# Side-chain edits to a minibinder against RidA

The site on the bacterial enamine deaminase RidA posed a mixed chemical problem: an exposed strand edge offered backbone hydrogen bonds, while the neighbouring helix and loops set aromatic and aliphatic side chains beside charged arginines. A 66-residue minibinder had to accommodate all of these.

Target sequence: MYLAGQTALDAEGRIVPGDVVAQFERALSNLLTALRAAGGEPAQLATLTIYIVDMDDYRAHAREIGAVWRRLAGTRYPATSAVGVARLWDAEALVELQGTAVLPA

Starting binder: SITDEEWDELYRLAQAVADDITSIDAMFDFYNYARDVLDKHGLEDDYMPMALIDEDGNVDVLFQYA

Folding the sequences together gives this model.
């Protein structure tokens, strides 16, 4: 199952205020909300691609981002790639998370 | 600690991801090898391995502490 890419959008379609850690947390929460709506759970994520506008900023916060992942998704990690991009659709977006999941039959 | 041969293979597999970022097979080849390396060194549960591709297409490997 393919999960649509998620940025840190709130219910009004606006990027939440804050740094890359705050936006990663909201984007991950949005991705997990979509996964749960499809009947999945975090451990069923198979792949993850992280699109990153500022790779140096992400690396500087990697420990905090890892802690967010552990809190929201646990310690069963998907196969993950991180890709630097010049920009995302919303100019305020710092990260976008896209993934695949394998749901039980 | 991770050996020079292990680093060479990690970068080779990360480059395969960069060569086709839509390839699920390449992502799992990197992931599975990186997990085996972490497990061999007693670190599997502490780190999330990632293939990094910068905006210019340069490849790196990140073990993100989680």
């Amino acid at each position: 199952m393919y999960l649509a890419g998620q940025t840190a959008l709130d219910a009004e379609g606006r990027i939440v205020p804050g740094d890359v850690v705050a936006q990663f947390e909201r984007a991950l929460s949005n991705l997990l909300t979509a996964l749960r709506a499809a009947g999945g759970e975090p451990a069923q994520l198979a792949t993850l691609t992280i699109y990153i506008v500022d790779m140096d900023d992400y690396r500087a916060h990697a420990r905090e981002i890892g802690a967010v992942w552990r809190r929201l998704a646990g310690t069963r990690y998907p196969a993950t790639s991180a890709v630097g991009v010049a920009r995302l659709w919303d100019a305020e977006a710092l990260v976008e998370l896209q993934g695949t999941a394998v749901l039980p039959a | 600690s991770i050996t020079d041969e292990e680093w060479d293979e990690l970068y080779r597999l990360a480059q395969a991801v960069a060569d086709d970022i839509t390839s699920i097979d390449a992502m799992f080849d990197f992931y599975n090898y990186a997990r085996d390396v972490l497990d061999k060194h007693g670190l599997e549960d502490d780190y999330m391995p990632m293939a990094l591709i910068d905006e210019d297409g340069n490849v790196d490997v990140l073990f993100q502490y989680a």

All structures were computed, and every change in binding reflects a prediction rather than a measurement. Each step edited the current lead, the best binder so far, and was compared with it.

Step 1. M50Q and A51S altered the binder's first strand, where Met50 packed on target Ile50 and Thr80, and Ala51 paired backbones with target Thr80 and Ala82. Together they yielded a looser predicted binder and were dropped. Gln50 hydrogen-bonded to target Tyr58 and Ser51 to target Ser81, but packing on target Ile50 disappeared. The polar gains may not have repaid the cost of shedding water.

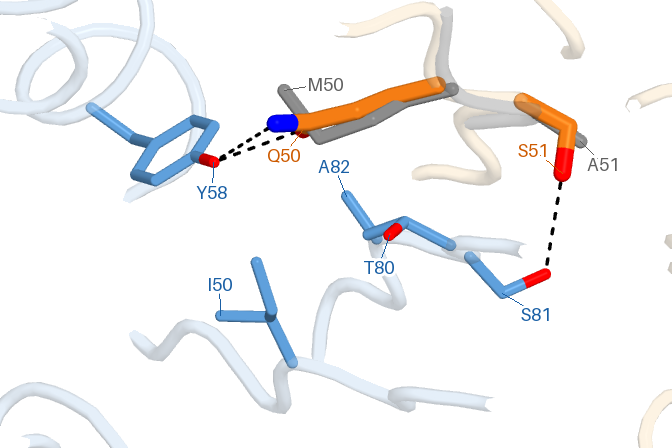
A51S and M50Q near target Ile50, Tyr58 and Ser81, with old side chains gray, new ones orange and target residues blue. These views use one predicted model apiece and draw its polar contacts as dashes; the text counts only contacts that most of the models share.

Step 2. E55R and Y65E replaced a loop glutamate touching target Val85 and Ala86 and a second-strand tyrosine lying on target Arg63. With these swapped in, the binder ended up stronger in the model and became the current lead. Arg55 extended its packing to target Gly84, while Glu65 stayed against Arg63. An acid plausibly suited that arginine, though either edit could have helped.

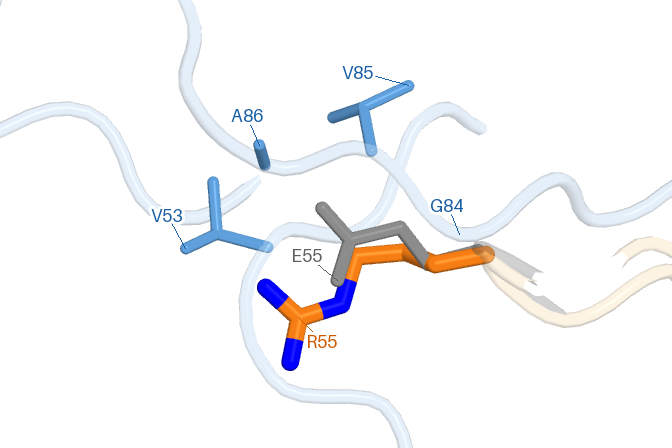
E55R beside target Gly84, Val85 and Ala86.

Step 3. L62I changed a second-strand leucine that only grazed target Tyr58. The predicted outcome was a steep decline, and leucine stayed. Ile62 brushed target Arg59, while binder Met48 lost target Trp69 and other contacts with target Tyr77 vanished. The local contacts did not explain so large an effect.

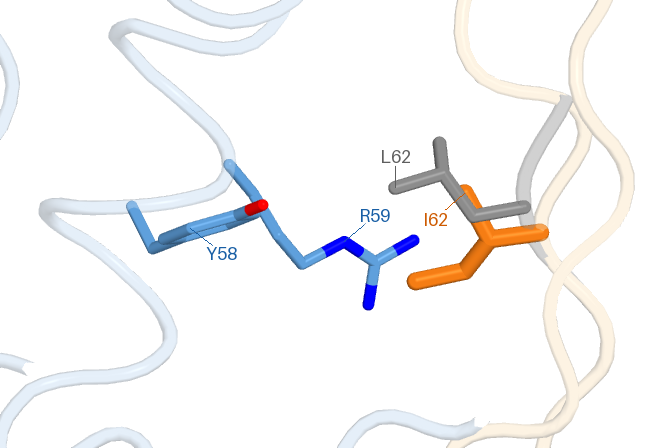
L62I near target Tyr58 and Arg59.

Step 4. Y31H edited the binder's second helix, where tyrosine packed on target Tyr77, Pro78 and Ala79 and hydrogen-bonded to the Tyr77 backbone. It yielded a tighter predicted binder and was kept. His31 retained that bond but gave up Pro78, and binder Asp45 gained target Thr75. The smaller ring perhaps fitted this loop more comfortably.

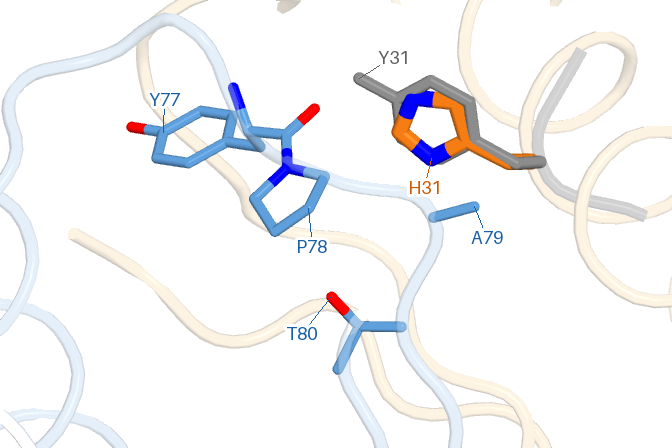
Y31H against target Tyr77, Pro78 and Ala79.

Step 5. H31N and M50I replaced the histidine bonded to target Tyr77 and the methionine on target Ile50 and Thr80. The binder was expected to bind much like the current lead, which remained. Asn31 touched only target Ala79, while binder Ile50 lay along target Thr80, Ser81 and Ala82. A loss and a gain may have cancelled.

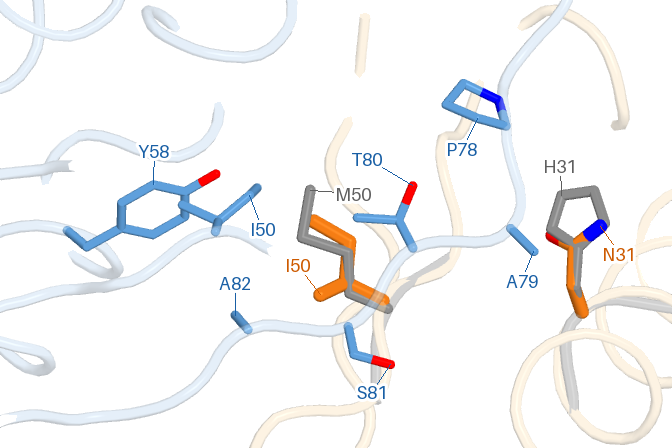
M50I and H31N near target Ala79, Thr80, Ser81 and Ala82.

Step 6. A51I and Q64W changed the strand-pairing alanine and a second-strand glutamine that hydrogen-bonded to target Tyr58 and packed on Tyr58, Ala62, Ile65 and Gly66. Predicted binding fell sharply, and both were discarded. Ile51 preserved the pairing, but Trp64 touched only target Ala62. Losing glutamine's fit against the helix was a plausible cause, though not isolated.

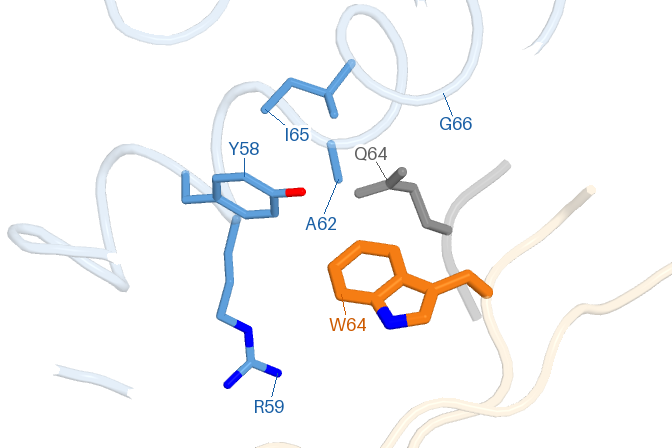
Q64W beside target Tyr58, Ala62, Ile65 and Gly66.

Step 7. S1G trimmed the binder's first residue, which had no stable target contact. It yielded a predicted equivalent of the current lead and was not adopted. Glycine made no stable contact either, so this terminus probably contributed little.

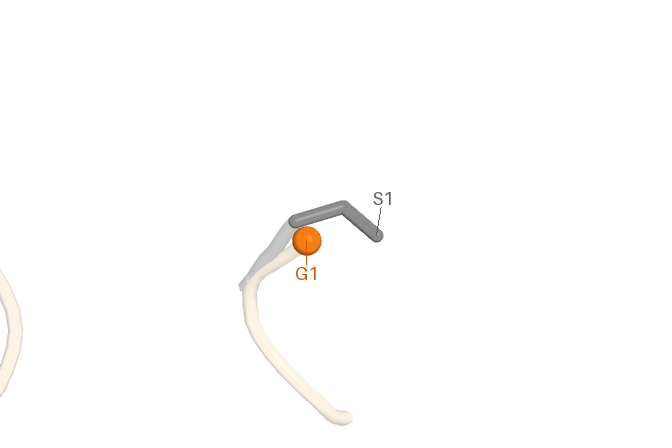
S1G, with no target residue close enough to draw.

Step 8. F28M and E65D replaced a helix phenylalanine resting on target Ala46, Thr47 and Ala79 and the glutamate against target Arg63. The binder ended up far weaker in the model, and neither was kept. Asp65 formed a salt bridge with Arg63, but Met28 only skimmed Ala46 and Ala79. The new bridge apparently could not offset the accompanying losses, including the ring's broad packing.

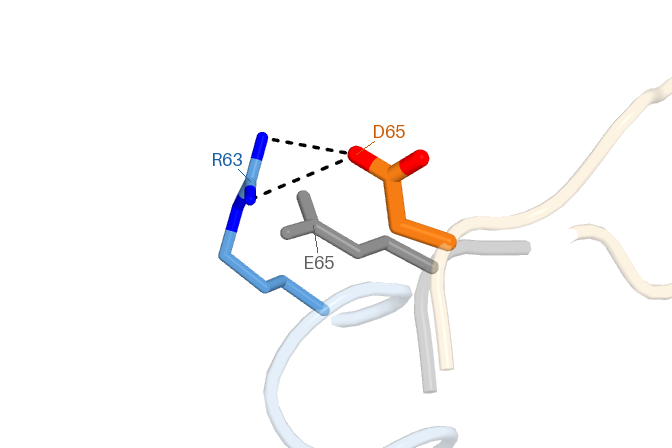
E65D beside target Arg63.

Step 9. H31Y and L52V changed the histidine on target Tyr77 and Ala79 and a first-strand leucine on target Met55 and Ala82. The predicted outcome was a decline, so the current lead stood. Tyr31 regained target Pro78, but the shorter Val52 lost Ala82. Undoing step 4 could alone have accounted for this, leaving valine's effect uncertain.

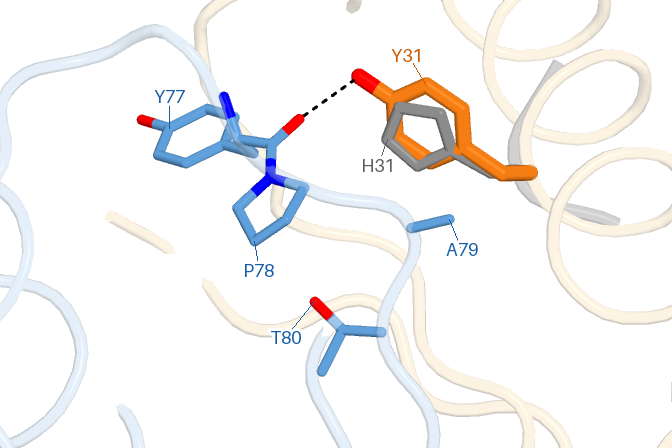
H31Y against target Tyr77, Pro78 and Ala79.

Step 10. I21L altered a binder loop residue with no lasting target contact. It yielded a binder predicted to match the current lead and was set aside. Leu21 reached target Val83, but this contact seemed too peripheral to matter.

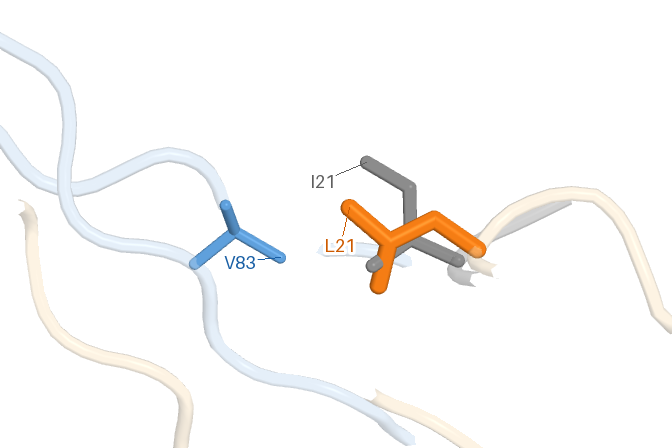
I21L beside target Val83.

Step 11. H31I and A66W replaced the histidine bonded to target Tyr77 and the terminal alanine, which touched target Gly66 and Tyr77 and hydrogen-bonded through its backbone to Arg70. The modelled binder ended up much weaker, and both were rejected. Ile31 could not donate histidine's hydrogen bond, while Trp66 lay on target Thr75 and Tyr77 and lost Arg70. Either lost bond might have contributed.

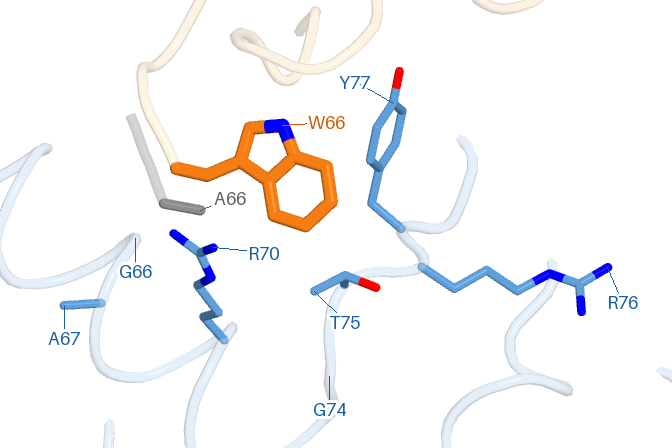
A66W near target Gly66, Arg70, Thr75 and Tyr77.

Step 12. L62F enlarged the leucine that lightly touched target Tyr58 and Ala62. The prediction was essentially no change, and leucine remained. Phe62 packed on target Arg59 and Ala62. Given step 3, this position seemed to tolerate bulk better than branching next to the backbone.

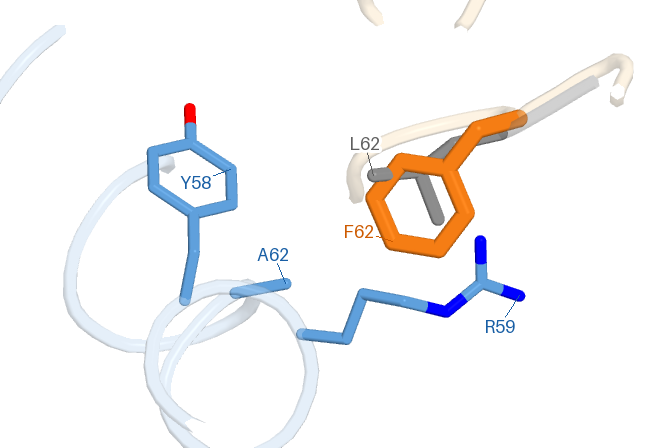
L62F near target Tyr58, Arg59 and Ala62.

Step 13. M48V shortened a first-strand methionine nestled against target Trp69, Tyr77, Pro78 and Thr80. It yielded a looser predicted binder and was dropped. Val48 reached only Tyr77, suggesting that this partly aromatic pocket needed length as well as hydrophobicity.

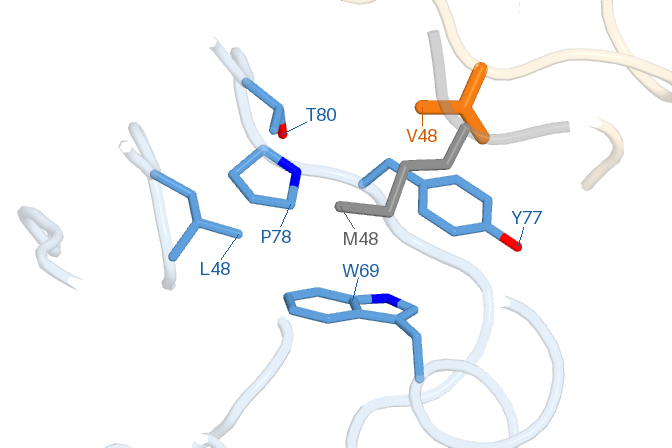
M48V near target Trp69, Tyr77, Pro78 and Thr80.

Step 14. M50Y replaced the methionine on target Ile50 and Thr80. The binder ended up far weaker in the prediction, and the edit was discarded. Tyr50 added packing on target Ala82 and Tyr58 and hydrogen-bonded to the latter, but binder Gln64 lost its hold on Tyr58. The ring probably displaced a more useful interaction.

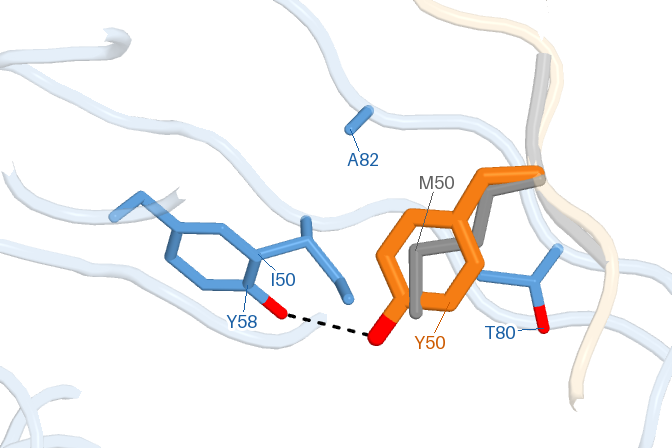
M50Y among target Ile50, Tyr58, Thr80 and Ala82.

Step 15. D45G and M50I changed the same methionine and a loop aspartate that touched target Thr75 and made backbone hydrogen bonds to target Arg70 and Tyr77. The predicted outcome was an improvement, giving a new current lead. Gly45 kept only the Tyr77 bond, and binder Ile50 again lay along target Thr80, Ser81 and Ala82. Glycine may have relaxed the loop and isoleucine suited the strand, but neither was tested alone.

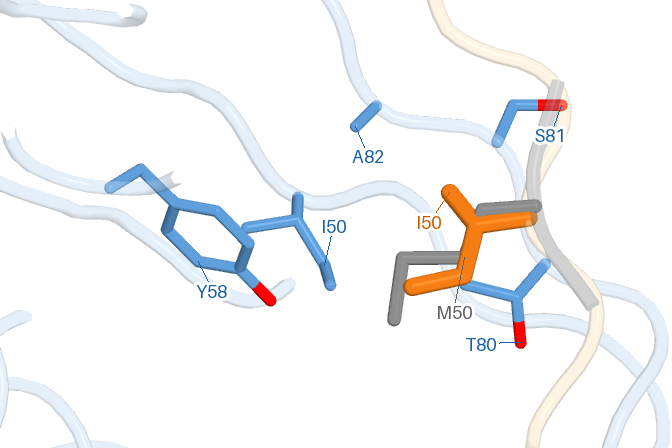
M50I along target Thr80, Ser81 and Ala82.

Step 16. M27P and M48Q replaced a helix methionine on target Thr47, Ala79 and Thr80 and the methionine in the target's Trp69 pocket. They yielded a far looser predicted binder and were rejected. The variant could not be placed reliably, so its contacts were unknown. Proline may have disrupted the helix, and glutamine may have suited the pocket poorly.

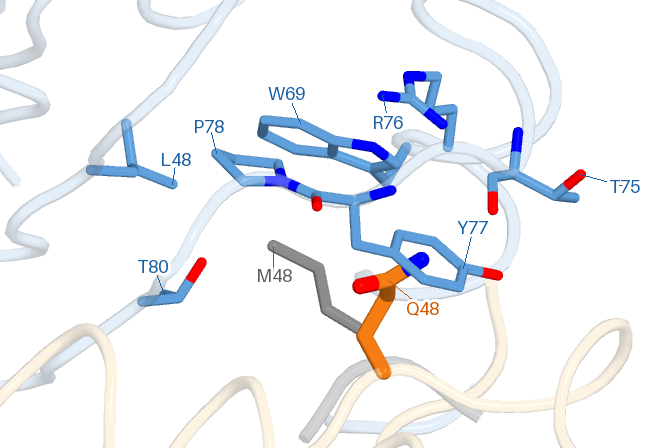
M48Q near target Trp69, Tyr77 and Thr80, with the variant overlaid on the earlier design's pose.

Step 17. M48N edited the methionine against target Trp69, Tyr77, Pro78 and Thr80. The modelled binder ended up much weaker, so methionine stayed. Asn48 touched Tyr77 and hydrogen-bonded to Thr80 but lost Trp69 and Pro78. Being both short and polar probably made it a poor pocket filler.

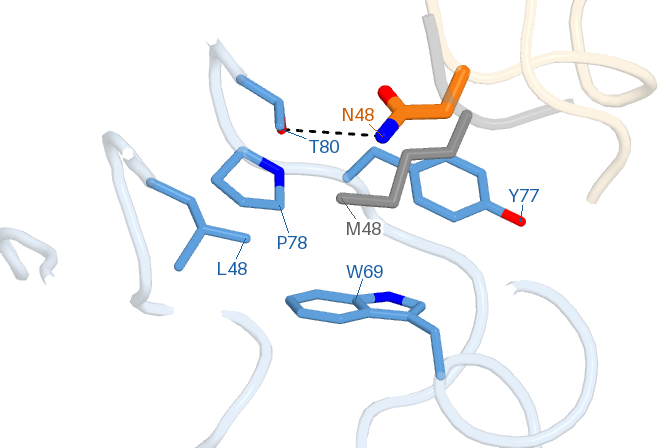
M48N near target Trp69, Tyr77, Pro78 and Thr80.

Step 18. I50M and Q64I changed the isoleucine along target Thr80 to Ala82 and the glutamine bonded to target Tyr58. The predicted outcome was a large decline, and both were dropped. Met50 kept isoleucine's partners, whereas Ile64 retained only target Ala62. As in step 6, this pointed to the loss of glutamine without proving it responsible.

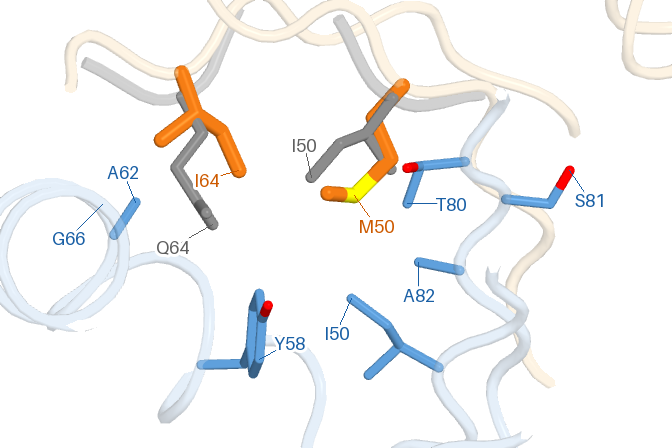
I50M and Q64I near target Tyr58, Ala62, Thr80 and Ala82.

The best design came from step 15 and carried Y31H, D45G, M50I, E55R and Y65E. Its interface was modelled with confidence, and its predicted binding far exceeded that of the start.

Final binder: SITDEEWDELYRLAQAVADDITSIDAMFDFHNYARDVLDKHGLEGDYMPIALIDRDGNVDVLFQEA

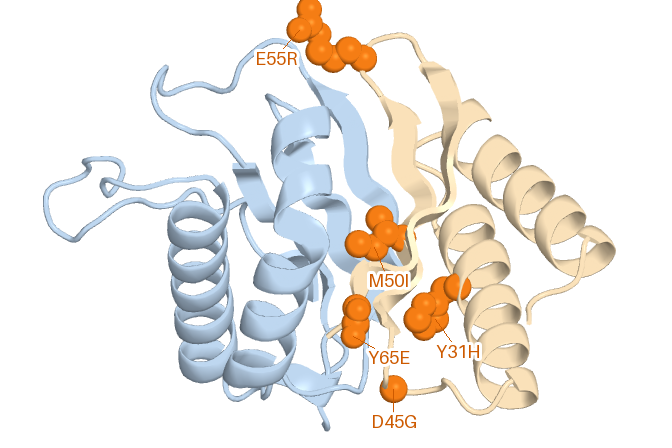
The final complex, with the target pale blue, the binder pale orange and side chains differing from the start as orange spheres.

The predictions favored a binder that paired its Ala51 and Ile53 backbones with target Thr80, Ala82 and Gly84, then flanked that pairing with hydrophobic packing. Binder position 48 wanted a long nonpolar side chain reaching target Trp69, and position 31 did best with histidine bonded to the target's Tyr77 backbone. With less direct evidence, the predictions also favored binder Met27 and Phe28 over target Thr47 and Ala79, Ile50 and Leu52 along the strand, and Gln64 bonded to target Tyr58. Binder Gly45, Arg55 and Glu65 arrived in paired edits, with Glu65 and the original Asp60 forming salt bridges to target Arg63 and Arg59.

The predictions disfavored short or polar residues at binder position 48, tyrosine at 50, isoleucine at 62 and, probably, hydrophobic replacements at 64. New contacts were no guarantee of better predicted binding, especially when they came at the expense of existing ones.